Redesigning a minibinder against a DUF1806 family protein

The target is a DUF1806 family protein from Alicyclobacillus.

Target sequence: MRELTIDEAKQWLQTRIGRTVYLHMESNPEGYIRNIPVHLRAVHIRGEGPYRVYVEWDNPQGILQVNDITDVYEDEAVLVFTAYDTQTRISHNLEISVQPLSM

Starting binder: DLSLEEVRRFLERIRDRDSFEELLYEAVKSGNFSAIRLIARRLAELAKSGSGDEALLAFARNKSTFKAFLMRHLKKAGFDAEGIVDAVAKELQ

Backbone model:
């Protein structure tokens, strides 16, 4: 696993536009979705830290927004965004994978 | 410093994600890599057995989130986060 800059994450995402990717999003502990296939249209990363991440897909159209992102990693073929509400507690995460996620 | 036996006893009692993350954070902060490996093995066991509350099971089944937690806290503690996470990842199988 490697930590990415926001610019590196944007570059990683550019190569995935127009392809099927698999989503995981978690709001800890309220709920999560995992391994959802989408036809990726765009990803926007906004702010200067913490970041807001907007994922857009089509066929049919949909959006997902995750706020308060502070860290970005690449884990093999998975891009991982994390947010913390305390020093030790992950509050949200978003994963974008080129392969189906493990269950 | 917690012994591996003390860590094992805590892991047997923990059922919630917040307590699990706290134990993992303390092991990282102290540089107790043997404890981190034991915690990772326990997480892999929980993922297979389905034991624990729903938030802990979600954490146990999402290996990339566990690795991200380690990366952040190992880096903040001044360790070789990438090297250690790669070594610990073998316990998640």
């Amino acid at each position: 696993m490697r930590e990415l800059t926001i610019d590196e994450a944007k570059q990683w995402l550019q190569t995935r536009i127009g392809r099927t990717v698999y989503l995981h999003m978690e709001s800890n502990p309220e709920g999560y979705i995992r391994n959802i296939p989408v036809h990726l249209r765009a990803v926007h990363i906004r702010g200067e830290g913490p970041y807001r991440v907007y994922v857009e897909w089509d066929n049919p159209q949909g959006i997902l927004q995750v706020n308060d992102i502070t860290d970005v990693y690449e884990d093999e073929a998975v891009l991982v965004f994390t947010a913390y509400d305390t020093q030790t507690r992950i509050s949200h995460n978003l994963e974008i994978s080129v392969q189906p996620l493990s269950m | 410093d917690l012994s591996l036996e003390e860590v094992r006893r805590f892991l047997e009692r923990i059922r919630d994600r917040d307590s699990f993350e706290e134990l993992l954070y303390e092991a990282v902060k102290s540089g107790n890599f043997s404890a981190i490996r034991l915690i990772a093995r326990r997480l892999a066991e929980l993922a297979k057995s389905g034991s624990g509350d729903e938030a802990l099971l979600a954490f146990a089944r999402n290996k990339s989130t566990f690795k991200a937690f380690l990366m952040r806290h190992l880096k903040k503690a001044g360790f070789d986060a990438e090297g250690i996470v790669d070594a610990v990842a073998k316990e998640l199988q």

All structures and substitution effects described here come from computational prediction, and none has been measured.

Round 1. Q: What does Lys75Arg, in helix 5 of the binder, do?

A: Predicted affinity hardly moves, so the starting design remains the incumbent, the best so far. Both side chains rest against target Glu3 and form a salt bridge with it, suggesting that either positive charge serves.

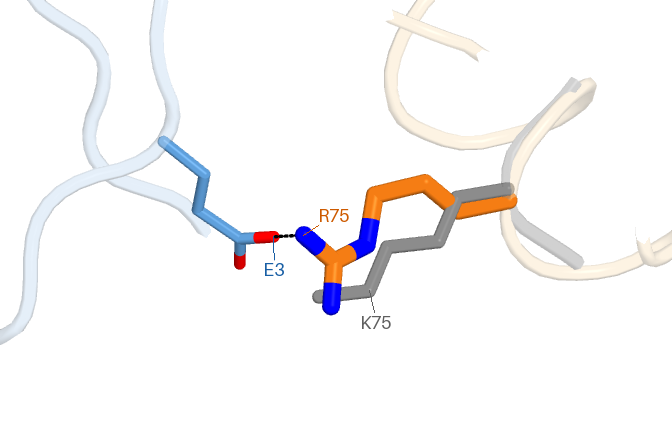
Lys75Arg beside target Glu3, with the old side chain gray, the new one orange and the target blue. These views use one predicted model apiece and draw its polar contacts as dashes; some don't hold up in repeat predictions, and the text doesn't count them.

Round 2. Q: How do Arg61Trp in helix 4 and His73Lys in helix 5 fare?

A: The pair is predicted to bind worse and is dropped. The original residues only graze the target, whereas Trp61 lies against target Met103 and Lys73 against target Thr88. These closer contacts do not explain the decline.

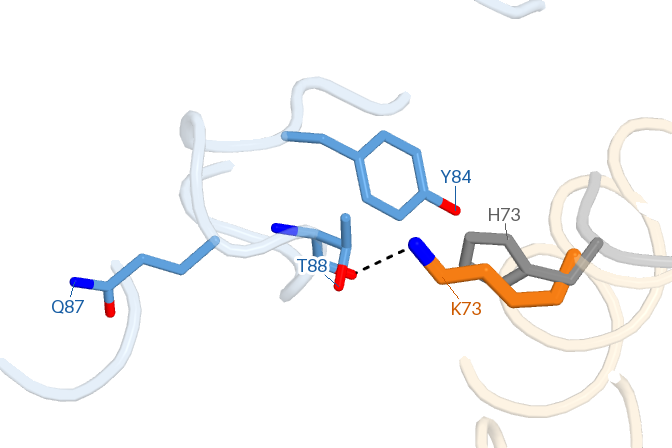
His73Lys with target Tyr84, Gln87 and Thr88.

Round 3. Q: What follows from Val85Tyr in helix 6?

A: Predicted affinity falls sharply, and valine stays. Val85 brushes target Met1, while tyrosine finds no lasting partner. Binder Ser64 loses its hydrogen bond to target Asp75, although contacts form with target Arg34 and Tyr84. The bulky ring may disturb the binder's own packing.

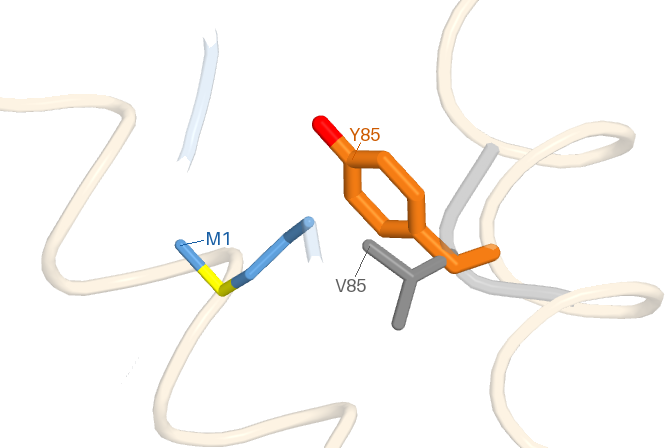
Val85Tyr with target Met1.

Round 4. Q: What about Ala58Arg in helix 4?

A: It is predicted to improve binding and becomes the incumbent. Both residues sit against target Tyr32, but arginine's long chain and flat guanidinium group may cover the aromatic ring better than a methyl group can.

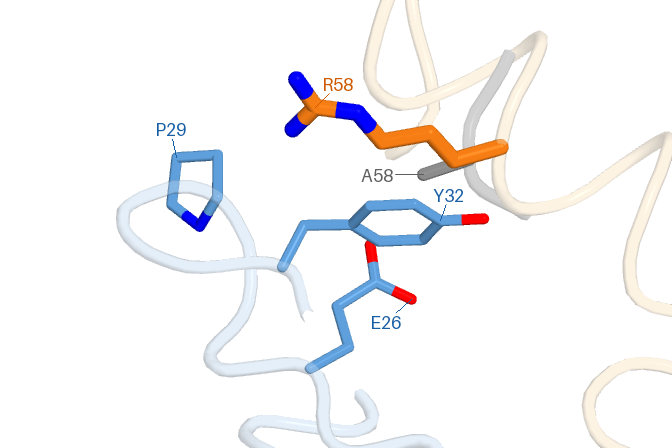
Ala58Arg near target Glu26, Pro29 and Tyr32.

Round 5. Q: What happens with Asp18Tyr in helix 2 plus Arg58Met?

A: The variant scores level with the incumbent and is not kept. Tyr18 still touches target Arg89 but gives up the salt bridge. Met58 adds target His24 and Arg34 to the Tyr32 contact, and binder Glu21 engages target Asn28, Arg89 and Ile90. Gains and losses may cancel.

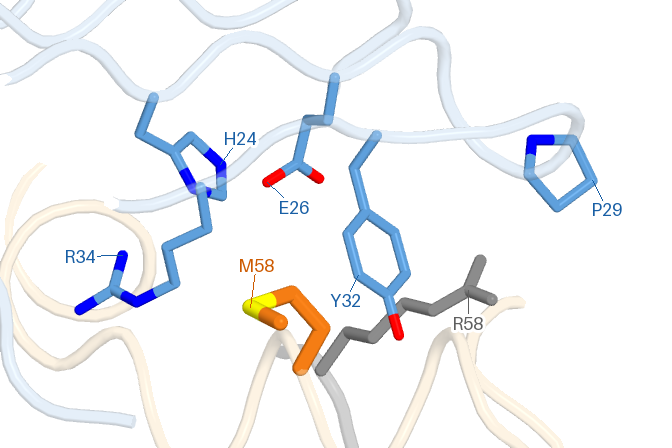
Arg58Met among target His24, Glu26, Pro29, Tyr32 and Arg34.

Round 6. Q: How does Asn62Asp, in the loop before helix 5, fare with His73Gln?

A: Predicted affinity rises, and both are carried forward. Position 62 trades hydrogen bonds with target His24 and Glu95 for a salt bridge to target Arg34, despite Glu95's nearby negative charge. Position 73 moves from touching target Thr88 to hydrogen bonding with the backbone of target Gln87. Binder Arg58 also pairs with target Glu26, and binder Glu21 bonds to the backbone of target Ile90. Neither substitution can be credited alone.

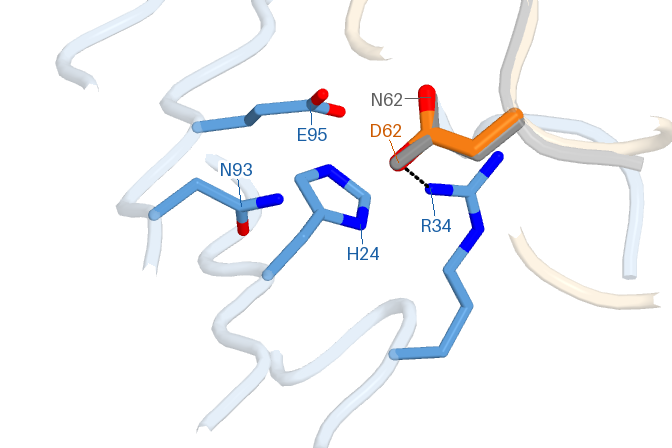
Asn62Asp with target His24, Arg34, Asn93 and Glu95.

Round 7. Q: What does Ser64Pro do near the start of helix 5?

A: Predicted binding is essentially unchanged, so serine stays. A hydrogen bond to target Asp75 gives way to nonpolar contact with target Val78, apparently an even trade. Proline is often tolerated in a helix's first turn.

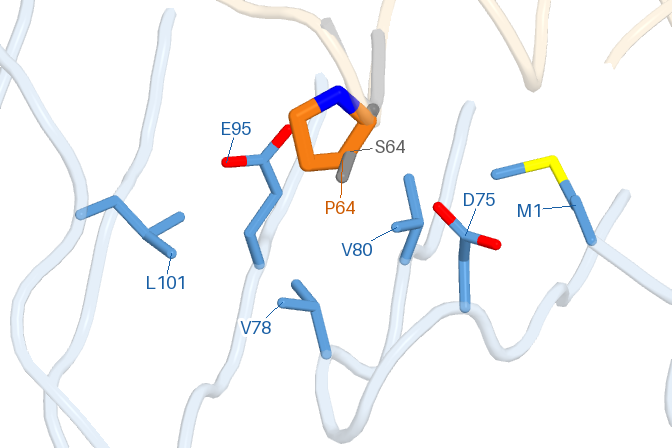
Ser64Pro with nearby target residues, including Asp75 and Val78.

Round 8. Q: What if the reversion Asp62Asn accompanies Thr65Ile in helix 5?

A: The pair scores about the same as the incumbent, which stands. Asn62 gives up the salt bridge to target Arg34 and regains a hydrogen bond to target Glu95. Ile65 leans on target Asn93 and Glu95, where threonine makes hydrogen bonds, so those bonds may be dispensable.

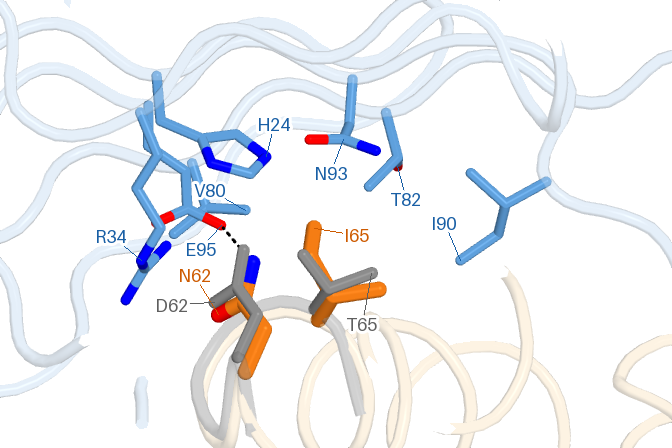
Thr65Ile and Asp62Asn with target residues including Arg34, Asn93 and Glu95.

Round 9. Q: How do Ser64Pro and Thr65Val combine with Asp86Glu in helix 6?

A: The trio is predicted to bind better and becomes the incumbent. Pro64 again swaps target Asp75 for Val78, and Val65 replaces hydrogen bonds to target Asn93 and Glu95 with packing. Glu86 keeps aspartate's bond to the backbone of target Met1, while binder Arg72 gains one to the backbone of target Gln87. Nonpolar groups may be cheaper to bury against these strands, but proline alone makes no clear difference and the other substitutions are not isolated.

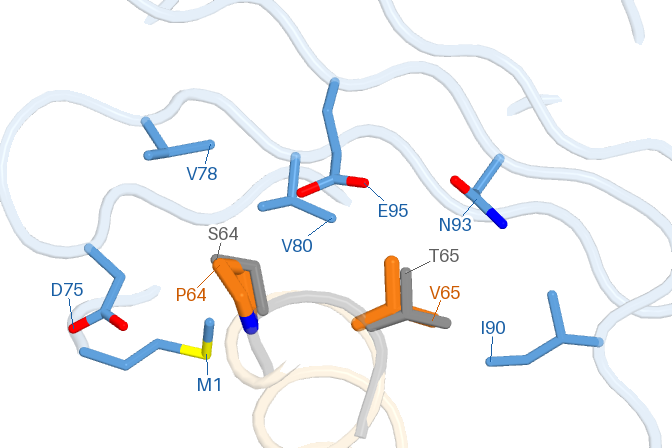
Thr65Val and Ser64Pro with target residues including Val78, Asn93 and Glu95.

Round 10. Q: What comes of Lys67Met in helix 5 with Glu82Asp in helix 6?

A: The variant scores far below the incumbent and is discarded. Lys67 touches target Met1 and forms a salt bridge with target Asp75, while Glu82 only skims target Met1 and Arg2. Losing the lysine's charge is a plausible cause, but the variant's placement is too uncertain to reveal its contacts.

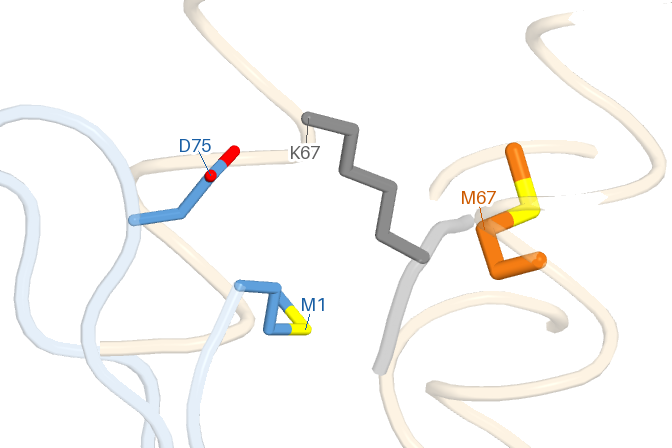
Lys67Met, overlaid on the incumbent's pose, with target Met1 and Asp75.

Round 11. Q: What do Val7Ala in helix 1 and Glu21Gln in helix 2 change?

A: Predicted affinity holds steady, and neither is adopted. Position 7 has no consistent target partner either way. Gln21 loses glutamate's hydrogen bond to the backbone of target Ile90, which suggests that this bond contributes little.

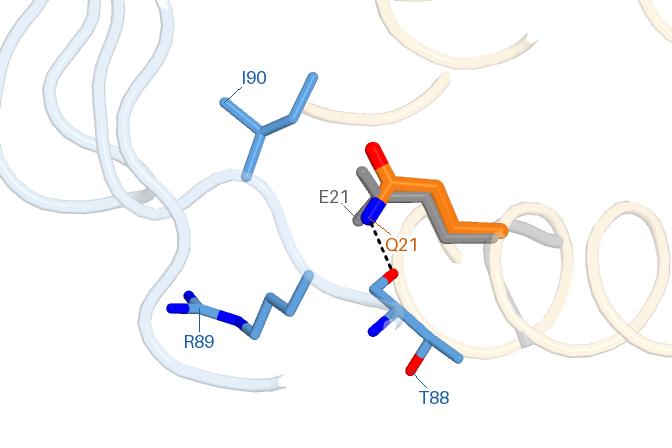
Glu21Gln beside target Thr88, Arg89 and Ile90.

Round 12. Q: How does Arg17Lys in helix 2 compare?

A: It roughly ties with the incumbent, so arginine remains. The salt bridge to target Glu26 disappears, leaving lysine in glancing contact with target Ile90. Binder Arg58 also pairs with Glu26, perhaps making the lost bridge redundant.

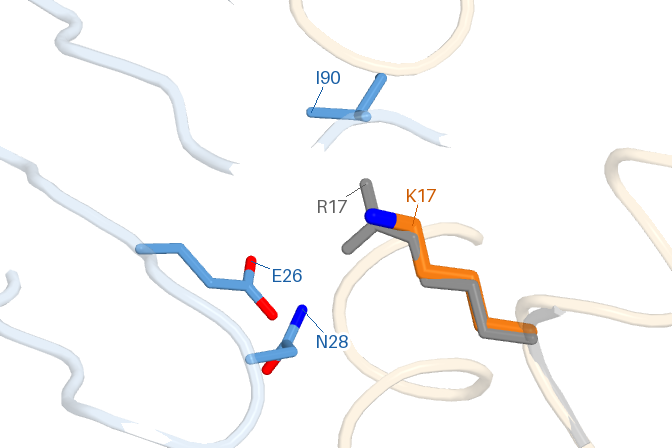
Arg17Lys with target Glu26, Asn28 and Ile90.

Round 13. Q: What is the effect of Glu21His with Lys67Tyr?

A: They are predicted to impair binding severely and are rejected. His21 rests on target Ile90 instead of bonding to its backbone. Tyr67 keeps target Met1 but loses the salt bridge to target Asp75. The links from binder Arg17 to target Glu26 and from binder Glu86 to target Met1 also break. The missing charge at 67 is again a suspect, though not isolated.

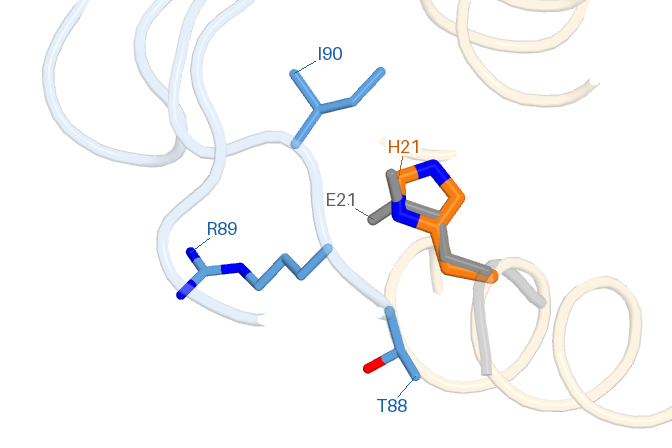
Glu21His beside target Thr88, Arg89 and Ile90.

Round 14. Q: How do Arg17Tyr, Glu82Met and helix 5's Arg72Lys fare together?

A: Predicted affinity falls, and the incumbent stays. Tyr17 loses the salt bridge to target Glu26, and position 82 remains peripheral. Lys72 keeps arginine's contacts with target Asp71 and Tyr84 but not its bond to the backbone of target Gln87, which binder Lys76 picks up. Other contacts with target Gln87 and Thr88 vanish, so a looser hold on that loop may contribute.

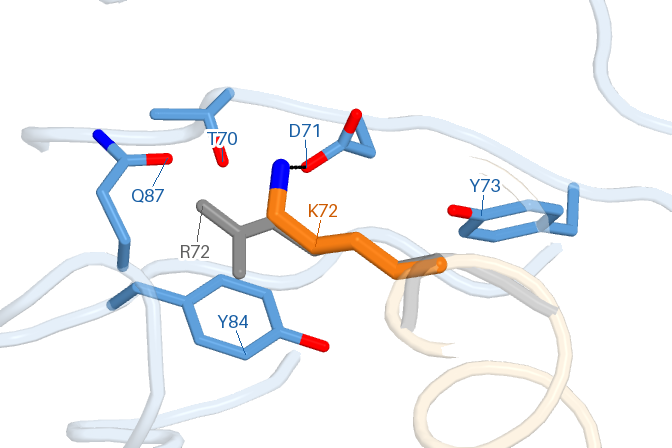
Arg72Lys with target residues including Asp71, Tyr84 and Gln87.

Round 15. Q: What does Lys67Leu do alone?

A: It is predicted to bind worse, so lysine is retained. Leucine still touches target Met1 but cannot pair with target Asp75, and binder Glu86 loses its bond to Met1. This single substitution suggests that nonpolar contact cannot replace the positive charge here.

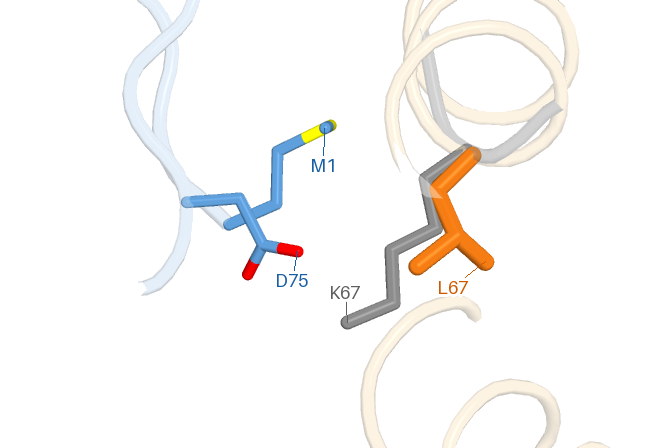
Lys67Leu with target Met1 and Asp75.

Round 16. Q: And Lys67Arg together with Gln73Glu?

A: Predicted affinity drops steeply, and both are set aside. Arg67 preserves the salt bridge to target Asp75. Glu73 loses the bond to the backbone of target Gln87, and binder Tyr25, Phe69 and Arg72 also lose contacts with that loop. Unlike glutamine, charged glutamate cannot donate a hydrogen bond, which may matter, although Arg67 could share responsibility.

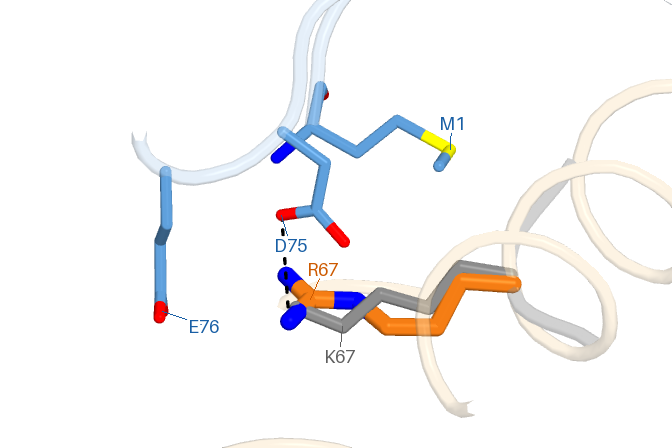
Lys67Arg with target Met1, Asp75 and Glu76.

Round 17. Q: What results from Arg58Phe, Pro64Lys and Glu82Asn?

A: The combination scores far below the incumbent and is not kept. Phe58 touches target Glu26 and Tyr32 but lacks arginine's salt bridge, and Asn82 stays marginal. Lys64 keeps target Val78 and adds bridges to target Asp75 and Glu76, while binder Lys67 loses its packing against Asp75. The new charge pairs apparently fail to offset what is lost.

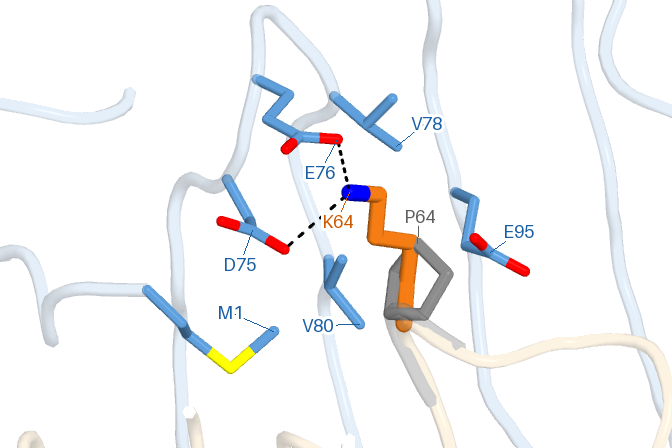
Pro64Lys with target residues including Asp75, Glu76 and Val78.

Round 18. Q: What about Asp18Tyr and Asp62Leu with Ala68Ile in helix 5?

A: This set is predicted to bind much worse and is dropped. Tyr18 hydrogen bonds to target Asn28 and Arg89, and Leu62 touches target Arg34, but the salt bridges to both arginines are gone. Ile68 reaches target Val80 as well as Met1 and Tyr73, while binder Pro64, Val65 and Lys67 lose packing. Lost charges or crowding under helix 5 could be responsible.

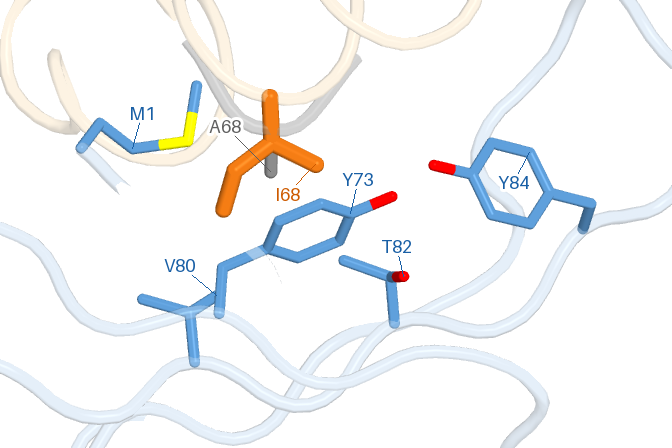
Ala68Ile among target Met1, Tyr73, Val80, Thr82 and Tyr84.

Round 19. Q: How do Pro64Ile, Glu82Asp and helix 5's Phe69Gln perform?

A: They are predicted to impair binding, so the incumbent holds. Ile64 adds target Val80 to Val78, and Asp82 has no stable partner. Gln69 touches target Arg89 and Ile90 and bonds to the latter's backbone, but gives up phenylalanine's packing with target Tyr84 and Thr88. Losing the ring is a plausible but unproven cause.

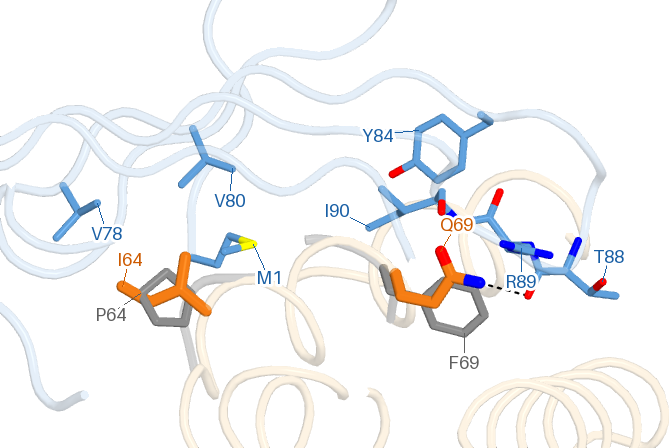
Phe69Gln and Pro64Ile with target residues including Val78, Val80, Tyr84 and Ile90.

The best design overall comes from round 9 and is predicted to bind far better than the start, with a confidently modelled interface. It carries Ala58Arg, Asn62Asp, Ser64Pro, Thr65Val, His73Gln and Asp86Glu.

Final binder: DLSLEEVRRFLERIRDRDSFEELLYEAVKSGNFSAIRLIARRLAELAKSGSGDEALLRFARDKPVFKAFLMRQLKKAGFDAEGIVEAVAKELQ

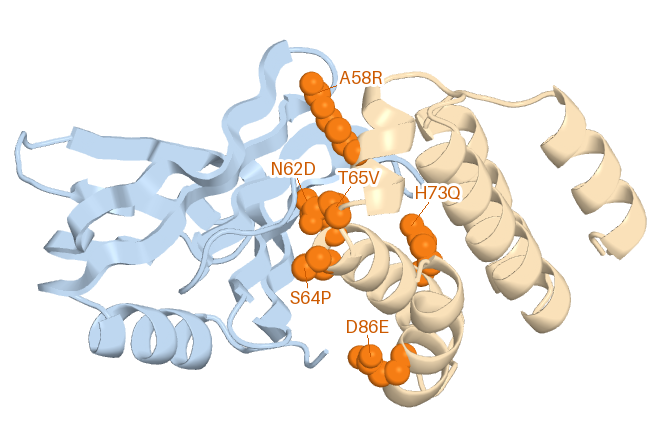
The final complex, with the target pale blue, the binder pale orange and the substituted side chains as orange spheres.

The predictions favor an interface centered on binder helix 5, with compact nonpolar residues against the target's strands: Pro64 on target Val78, Val65 on target Asn93 and Glu95, and Ala68 on target Tyr73. Beside them, aromatic Phe69 covers target Tyr84, Thr88 and Ile90.

Around this core they favor complementary charges, with binder Arg58, Lys67 and Arg72 facing target Glu26, Asp75 and Asp71, and binder Asp18 and Asp62 facing target Arg89 and Arg34. The binder's neutral Gln73 bonds to the backbone of target Gln87. Single substitutions support Arg58 and Lys67, while the other preferences rest on combined changes. Binder positions 17 and 75 accept either lysine or arginine.

The predictions argue against an uncharged residue at binder position 67 or tyrosine at 85 and, less certainly, against extra bulk at 68, a polar residue at 69 or an acid at 73. Added contacts alone do not promise better predicted binding, especially when they cost an existing salt bridge.